# Design review: a nanobody against a DUF427 domain-containing protein

Target, a DUF427 domain-containing protein: MTKTGKARAVVKGTTVAEATEWEEVEGNVYFPPSSVRAEVLEKAELTTFCPWKGTASYYTLKVGDEKLENAAWYYPTPKDAAKEIKDHVAFYKSKVTVTVEVYQVSQEECK

Starting nanobody, numbered sequentially along the chain: QVQLQESGGGLVQAGGSLRLSCAASGNISSIDSMGWYRQAPGKEREFVAGIRSGSTDYADSVKGRFTISRDNAKNTVYLQMNSLKPEDTAVYYCAAFEEEIHKNYWGQGTQVTVSS

In silico complex, binder last:
């Protein structure tokens, strides 16, 4: 579900992603790839398998002296049900502070 | 916290049928979707079939031959495999996925062998 407003991901006071449009899927914020600081992303070897979205790949975040292993995921080749989040980056809230301020709620987010 | 137990694998002749079961236990109320994956020797694990509330999906290679279903009262997912071919030979893994914490659960796998 597409949201508009301000979404931000922060690691120890450093903003690593910031978007005015993003996708939300089942409680996770998916940042457009252009909204993420590419220099903090390091591709990792971990993958996980969602029967519905496909195979997720992972990033380790390197921010200053901080190294957060497998702290973000993305779907490089999503299944059709998840095509809207292709290459979008989501962060584990246990490792990254993710905040959203929604300016407008889409009616399409209703069940 | 979630345990998955597969059963029903075995040896079957080409053209035959087999029914796999996957019983889920533990903290299962948070599971959003379940499915079957398979891995043949020397190959990567591949998607076979998936099920979530009201919907099913299949790999192209098994459409029309395999059917996934769920018995919610037993917390069990089934894979009915018909018209089996030697290329269906693999270890079949049950998978579950919890979307909120983006977490993947696996069973131990069950061997399916299809002889010509």
């Amino acid at each position: 579900m597409t949201k508009t407003g301000k979404a931000r991901a922060v690691v120890k006071g450093t903003t690593v992603a910031e978007a005015t449009e993003w996708e939300e899927v089942e409680g996770n914020v998916y940042f457009p790839p252009s909204s993420v600081r590419a220099e903090v992303l390091e591709k990792a070897e971990l993958t996980t398998f969602c029967p519905w979205k496909g195979t997720a790949s992972y990033y380790t975040l390197k921010v200053g002296d901080e190294k957060l292993e497998n702290a973000a995921w993305y779907y490089p080749t999503p299944k059709d049900a998840a095509k809207e989040i292709k290459d979008h980056v989501a962060f584990y809230k246990s490792k990254v502070t993710v905040t959203v301020e929604v300016y407008q709620v889409s009616q399409e987010e209703c069940k | 916290q979630v345990q998955l137990q597969e059963s029903g694998g075995g040896l079957v002749q080409a053209g035959g049928s087999l029914r796999l079961s996957c019983a889920a236990s533990g903290n299962i109320s948070s599971i959003d979707s379940m499915g079957w994956y398979r891995q043949a020797p020397g190959k990567e694990r591949e998607f076979v079939a998936g099920i979530r509330s009201g919907s099913t999906d299949y790999a192209d290679s098994v459409k029309g031959r395999f059917t996934i279903s769920r018995d919610n009262a037993k917390n069990t997912v089934y894979l009915q495999m018909n018209s089996l071919k030697p290329e269906d030979t693999a270890v079949y893994y049950c998978a579950a996925f919890e979307e909120e914490i983006h977490k993947n659960y696996w069973g131990q796998g069950t061997q399916v062998t299809v002889s010509s």

All structures and binding changes here were computed by a predictive model, and none was measured.

## Step 1: F97I+E99W

Both mutations fell in the binder's CDR3. F97 had rested against target F49, C50 and P51. Binder E99 had formed a salt bridge with target K53 and a backbone hydrogen bond to N28, while lying against the like-charged E26.

The pair was predicted to be severely damaging, and the starting design remained the reference. No reliable bound arrangement emerged. Losing either the aromatic ring or the salt bridge could have been responsible.

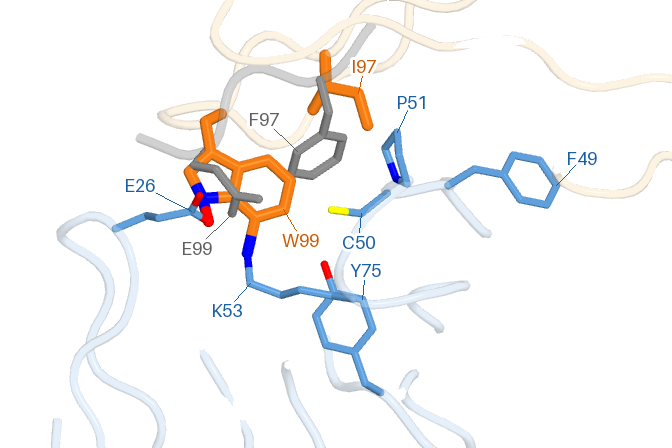
Binder F97I+E99W near target E26, F49, C50, P51 and K53, with old side chains gray, new ones orange and target residues blue. Here and below, any dashes link polar atoms that lie close in one sampled model; only those that persist from model to model count as bonds in the text.

## Step 2: F97D+I101V

This step replaced binder F97, the partner of target F49, C50 and P51, with aspartate. It also shortened CDR3 residue I101, which had only grazed target Y92.

The calculation strongly disfavored the variant, and it was dropped. The model could not place it with confidence. A charge against a largely nonpolar loop seemed the likelier cause, although the mutations were not separated.

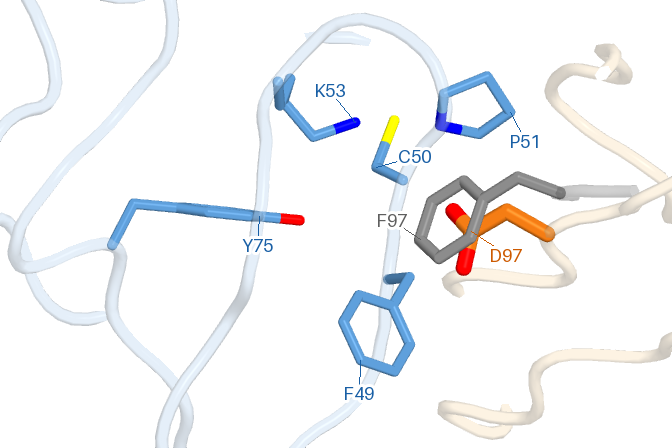
Binder F97D beside target F49, C50 and P51.

## Step 3: G35M+E99K

Binder G35 in CDR1, marginally in contact with target P51, became methionine. Binder E99, the salt-bridge partner of target K53, had its charge reversed.

Together they were predicted to be highly damaging, so the reference stood. There was no dependable complex to inspect. The lysine may have repelled target K53, and the methionine may have crowded P51.

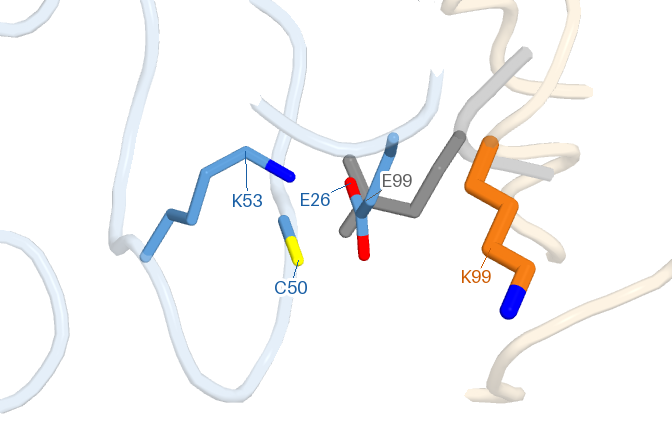
Binder E99K with target E26, C50 and K53.

## Step 4: R52K

In the binder's CDR2, R52 had formed a salt bridge with target E26 and leaned on target W52.

Lysine here was strongly favored by the calculation, and R52K entered the reference. The new residue kept the same interactions, so the contacts did not explain the gain. Its slimmer tip may simply have fitted more easily.

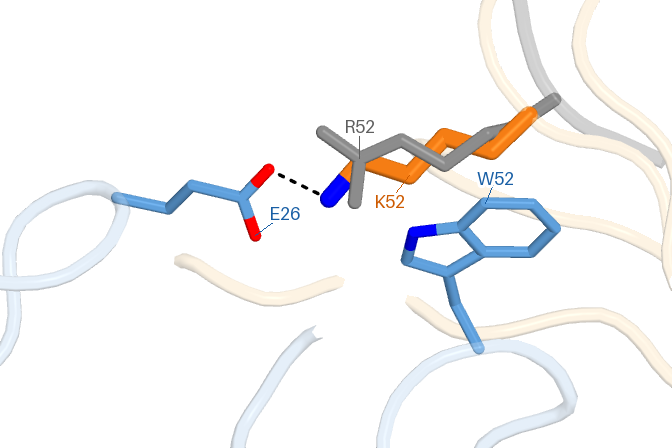
Binder R52K next to target E26 and W52.

## Step 5: N104W

Binder N104 in CDR3 had sat against target T48 and F49 and hydrogen-bonded to the F49 backbone.

Tryptophan was predicted to be very damaging and was not kept. No credible binding mode was found. The large indole probably could not fit where the small amide had reached the target backbone.

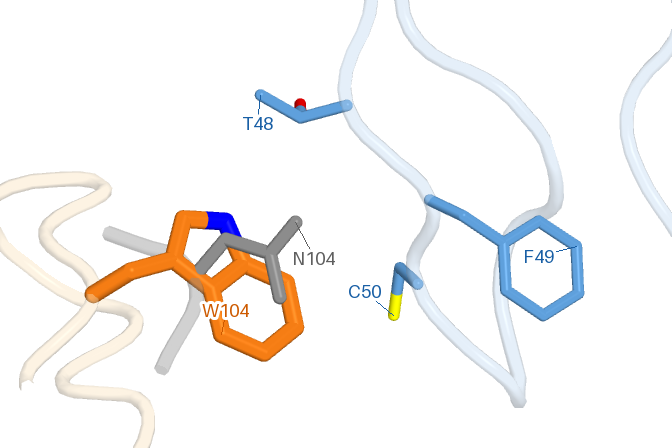
Binder N104W alongside target T48, F49 and C50.

## Step 6: E100S+N104Q

Binder E100 in CDR3, which had only brushed target N28, became serine. Binder N104, the amide against target T48 and F49, was lengthened by one methylene.

This combination was predicted to be advantageous and became the reference. Q104 kept the hydrogen bond to the target F49 backbone and the contact with T48, though it no longer packed against F49. S100 lightly touched target E26 and N28. Removing a negative charge near E26 may have helped, as may the longer amide, but neither was tested alone.

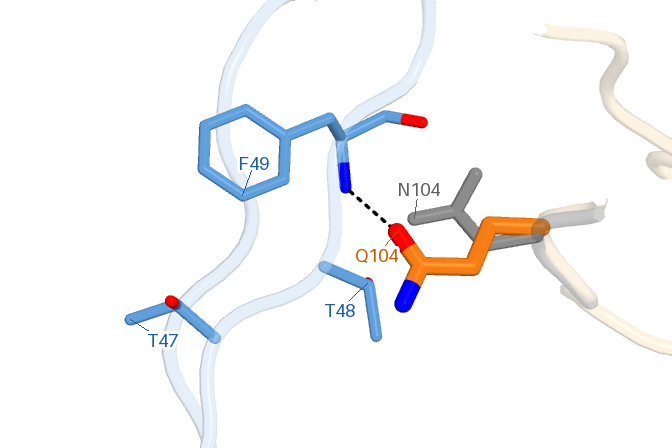
Binder N104Q with target T47, T48 and F49.

## Step 7: D32Y+E98I

Binder D32 in CDR1 had held its negative charge close to target E26. Binder E98 in CDR3 had made no consistent contact with the target.

The calculation favored the pair, and both were carried forward. Y32 lay across target V25, E26, C50, W52 and K53, while I98 still had no steady partner. Binder E99 gained contact with target V25 and hydrogen bonds to N28 and Y30, and its charge no longer sat close to that of E26. Binder K52 lost its salt bridge to target E26, and binder D57 lost a contact with target W52. Trading repulsion for broad aromatic packing was a plausible explanation, though E98I may have contributed by reshaping CDR3.

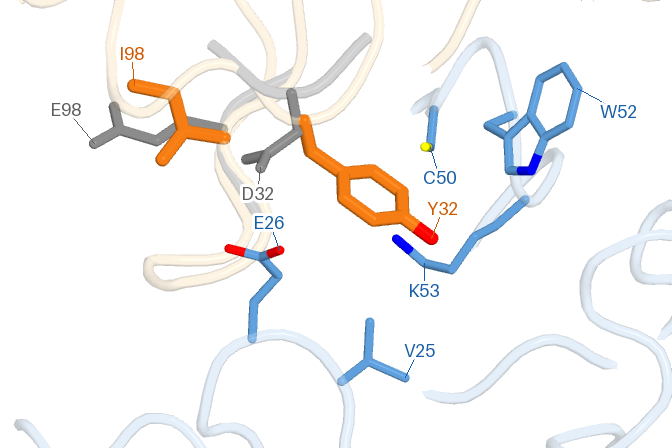
Binder D32Y+E98I and target V25, E26, C50, W52 and K53.

## Step 8: S33E+H102P

Binder S33 in CDR1 had skimmed target P51 and W52. Binder H102 in CDR3 had hydrogen-bonded to target Y58, W73, Y75 and Y92, nestled against W73 and Y92, and bonded to Y92 through its own backbone as well.

These mutations were heavily disfavored and were discarded. The model settled on no trustworthy arrangement. Proline has neither histidine's polar ring nor a backbone NH, so it probably dismantled that network, although harm from the added glutamate could not be excluded.

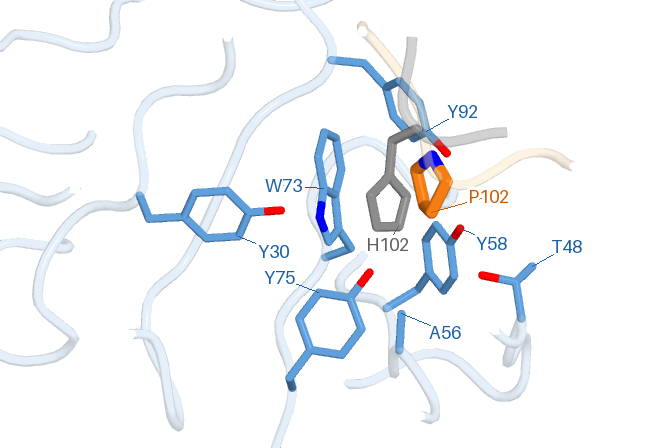
Binder H102P among target Y58, W73, Y75 and Y92.

## Step 9: E99Q

In the reference, binder E99 touched target V25 and E26, hydrogen-bonded to N28 and Y30, and paired with K53. Glutamine preserved its size while removing its charge.

The mutation was predicted to be severely damaging, and E99 stayed. The variant could not be docked convincingly. This single change suggested that the carboxylate itself mattered, probably through target K53, in keeping with the results for the tryptophan and lysine variants in steps 1 and 3.

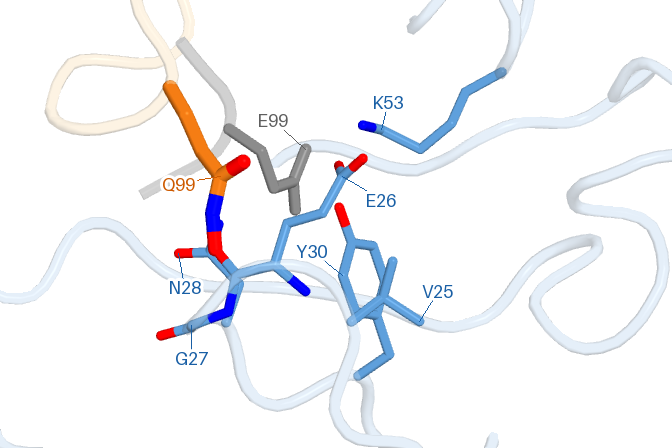
Binder E99Q near target V25, E26, N28, Y30 and K53.

## Step 10: F97I

Binder F97, now resting on target F49 and C50, was changed to isoleucine with no accompanying mutation.

The calculation disfavored this by a wide margin, leaving the reference unchanged. I97 made only glancing contact with target F49, C50 and P51. Binder Y32 gained a hydrogen bond to target E26 but lost its packing with V25, C50 and K53. New contacts joined binder S33 to target W52 and binder F47 to target F49. Hydrophobicity alone was apparently insufficient: the phenyl ring seemed both to fill this space and to help position Y32.

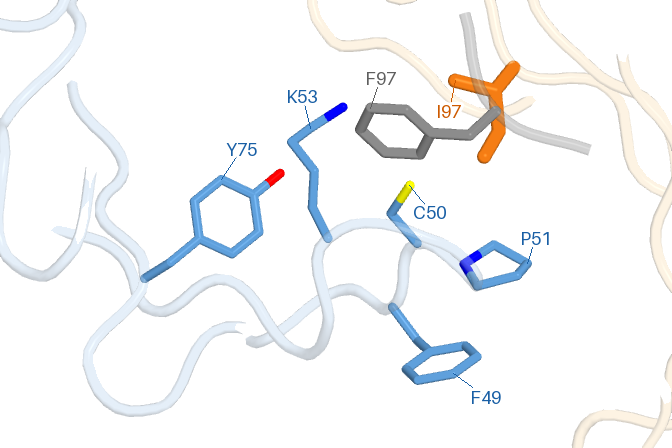
Binder F97I beside target F49, C50 and P51.

## Step 11: Y32W+D57A

Binder Y32 had covered target V25, E26, C50, W52 and K53. Binder D57 in CDR2 had formed a salt bridge with target K79.

The double mutation was predicted to be highly damaging and was set aside. W32 retained target E26, C50 and W52, while A57 touched W52 and could not pair with K79. Binder S33 and S55 gained interactions with target W52, as did binder F47 with target F49. However, binder framework residue Y37 lost its packing with target F49 and P51 and its hydrogen bond to the C50 backbone. The interface appeared to have shifted, but this step could not show which mutation was responsible.

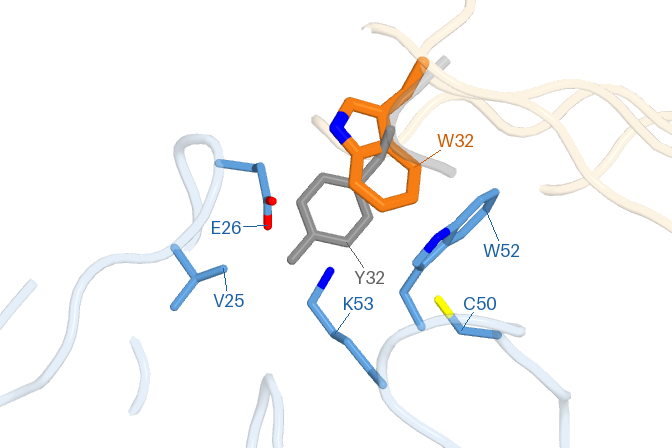
Binder Y32W with target V25, E26, C50, W52 and K53.

## Step 12: Y32K+M34F

Both mutations lay in the binder's CDR1. Y32 had spanned the target from V25 and E26 to C50, W52 and K53, whereas M34 had scarcely reached target P51.

The pair was strongly disfavored, and the reference was retained. K32 found no stable contact, and F34 remained at the fringe of target P51. Binder F97 gained contact with that proline, while binder E99 lost a hydrogen bond to target N28. Lost aromatic packing at position 32 was the likeliest cause, although F34 might also have disturbed the nanobody's core.

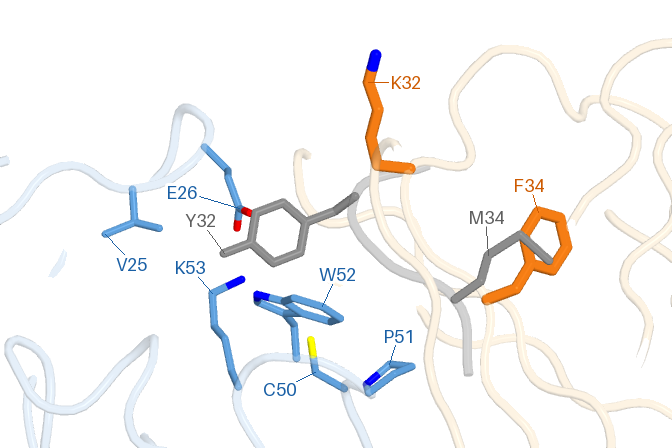
Binder Y32K+M34F near target V25, E26, C50, P51, W52 and K53.

## Step 13: Y32W

Tryptophan alone now replaced binder Y32, the ring lying over target V25, E26, C50, W52 and K53.

It was predicted to be tolerated, with essentially no change, so the reference kept tyrosine. W32 reached the same target residues, and binder D57 gained contact with target W52. Either aromatic side chain therefore seemed suitable. This pointed to D57A, alone or in combination with W32, as the liability in step 11, probably through loss of the salt bridge to target K79.

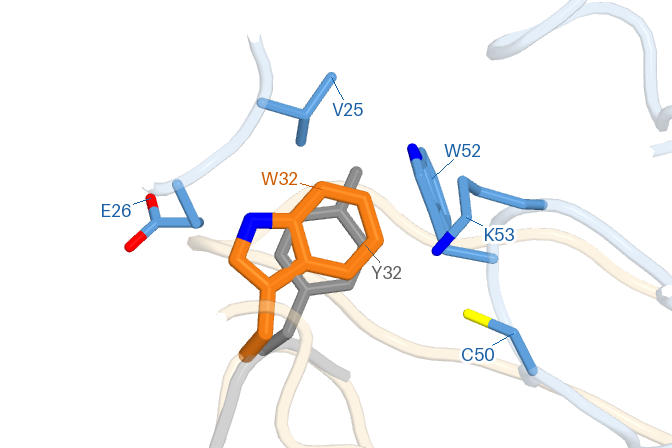
Binder Y32W against target V25, E26, C50, W52 and K53.

## Step 14: H102L

Binder H102, hydrogen-bonded within the aromatic cluster of target Y58, W73, Y75 and Y92, became leucine.

The prediction was that this would be very damaging, and it was not adopted. The nanobody took up a different pose, with L102 against target N70, Y92 and K95 and its backbone hydrogen-bonded to N70. Together with the proline variant, this suggested that the cluster needed a hydrogen-bonding partner and that nonpolar bulk could not substitute.

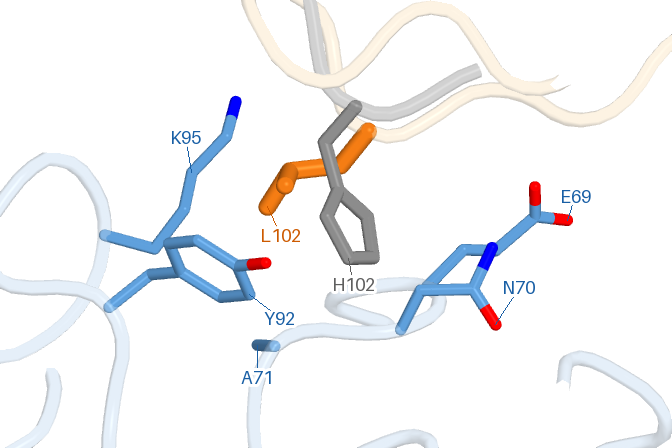
Binder H102L, with the old binder laid onto the new pose, near target N70, Y92 and K95.

## Step 15: D57W+F97Y

Binder D57, which had paired with target K79, became tryptophan. Binder F97, seated on target F49 and C50, acquired a hydroxyl group.

The calculation strongly disfavored the combination, and neither mutation was kept. No reliable complex was obtained. Losing the salt bridge would fit step 11, but burying a hydroxyl at position 97 could also have been costly.

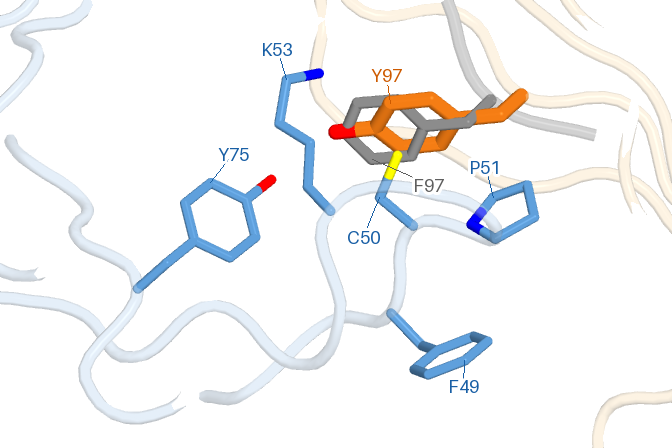
Binder F97Y beside target F49, C50, P51, K53 and Y75.

## Step 16: A95T+I101L

These binder CDR3 residues had made only faint contacts, A95 with target P51 and I101 with target Y92.

The pair was predicted to be tolerated, about level with the reference, which stayed in place. T95 sat more closely against target P51, while L101 still only grazed Y92. Both positions seemed to have room for modest changes.

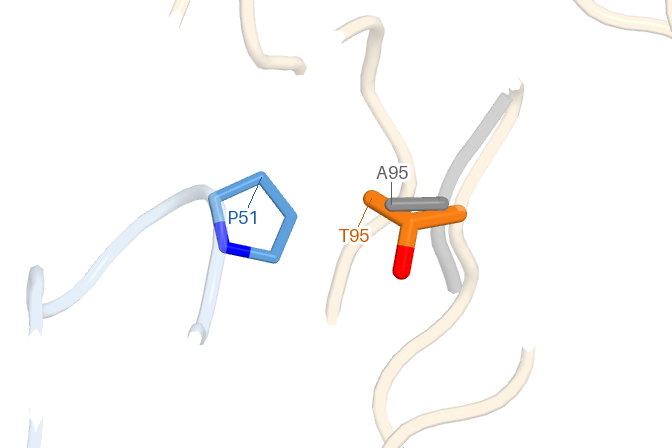
Binder A95T next to target P51.

## The final design

The best design was the reference established in step 7, carrying D32Y+R52K+E98I+E100S+N104Q. The calculation strongly favored it over the starting nanobody and modelled its interface with confidence.

Final sequence: QVQLQESGGGLVQAGGSLRLSCAASGNISSIYSMGWYRQAPGKEREFVAGIKSGSTDYADSVKGRFTISRDNAKNTVYLQMNSLKPEDTAVYYCAAFIESIHKQYWGQGTQVTVSS

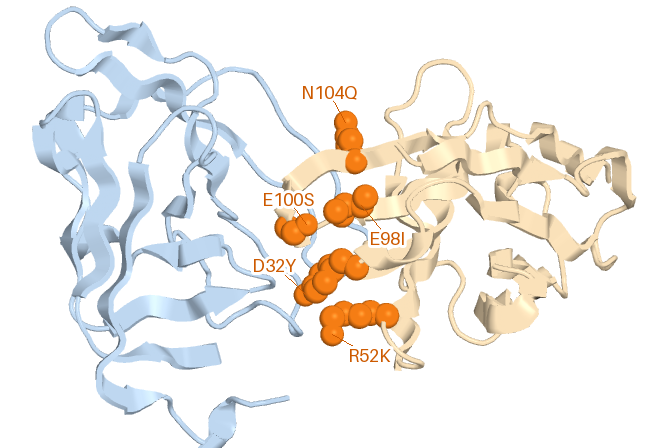
The whole final complex, with the target pale blue, the binder pale orange and the side chains that differ from the start as orange spheres.

## What the predictions favored against this target

The predictions favored aromatic side chains around the target loop from F49 to K53. On the binder, this meant phenylalanine at 97 and tyrosine or tryptophan at 32. Binder framework residues Y37, F47 and W106 also lined that loop, although they were never mutated.

Specific polar partners surrounded this packing. The best supported were binder E99, facing target K53, N28 and Y30, and binder H102, among target Y58, W73, Y75 and Y92. Lysine was much preferred to arginine at binder position 52, beside target W52. Evidence from paired mutations supported keeping binder D57 opposite target K79. At binder position 104, either asparagine or glutamine supplied an amide that reached the target F49 backbone.

The single mutations argued against neutralizing binder E99, replacing F97 or H102 with an aliphatic residue, and placing tryptophan at 104. Less directly, the paired mutations argued against a charge of either sign at binder position 32. Binder positions 95, 98, 100 and 101 accepted substitutions and appeared to offer the most freedom.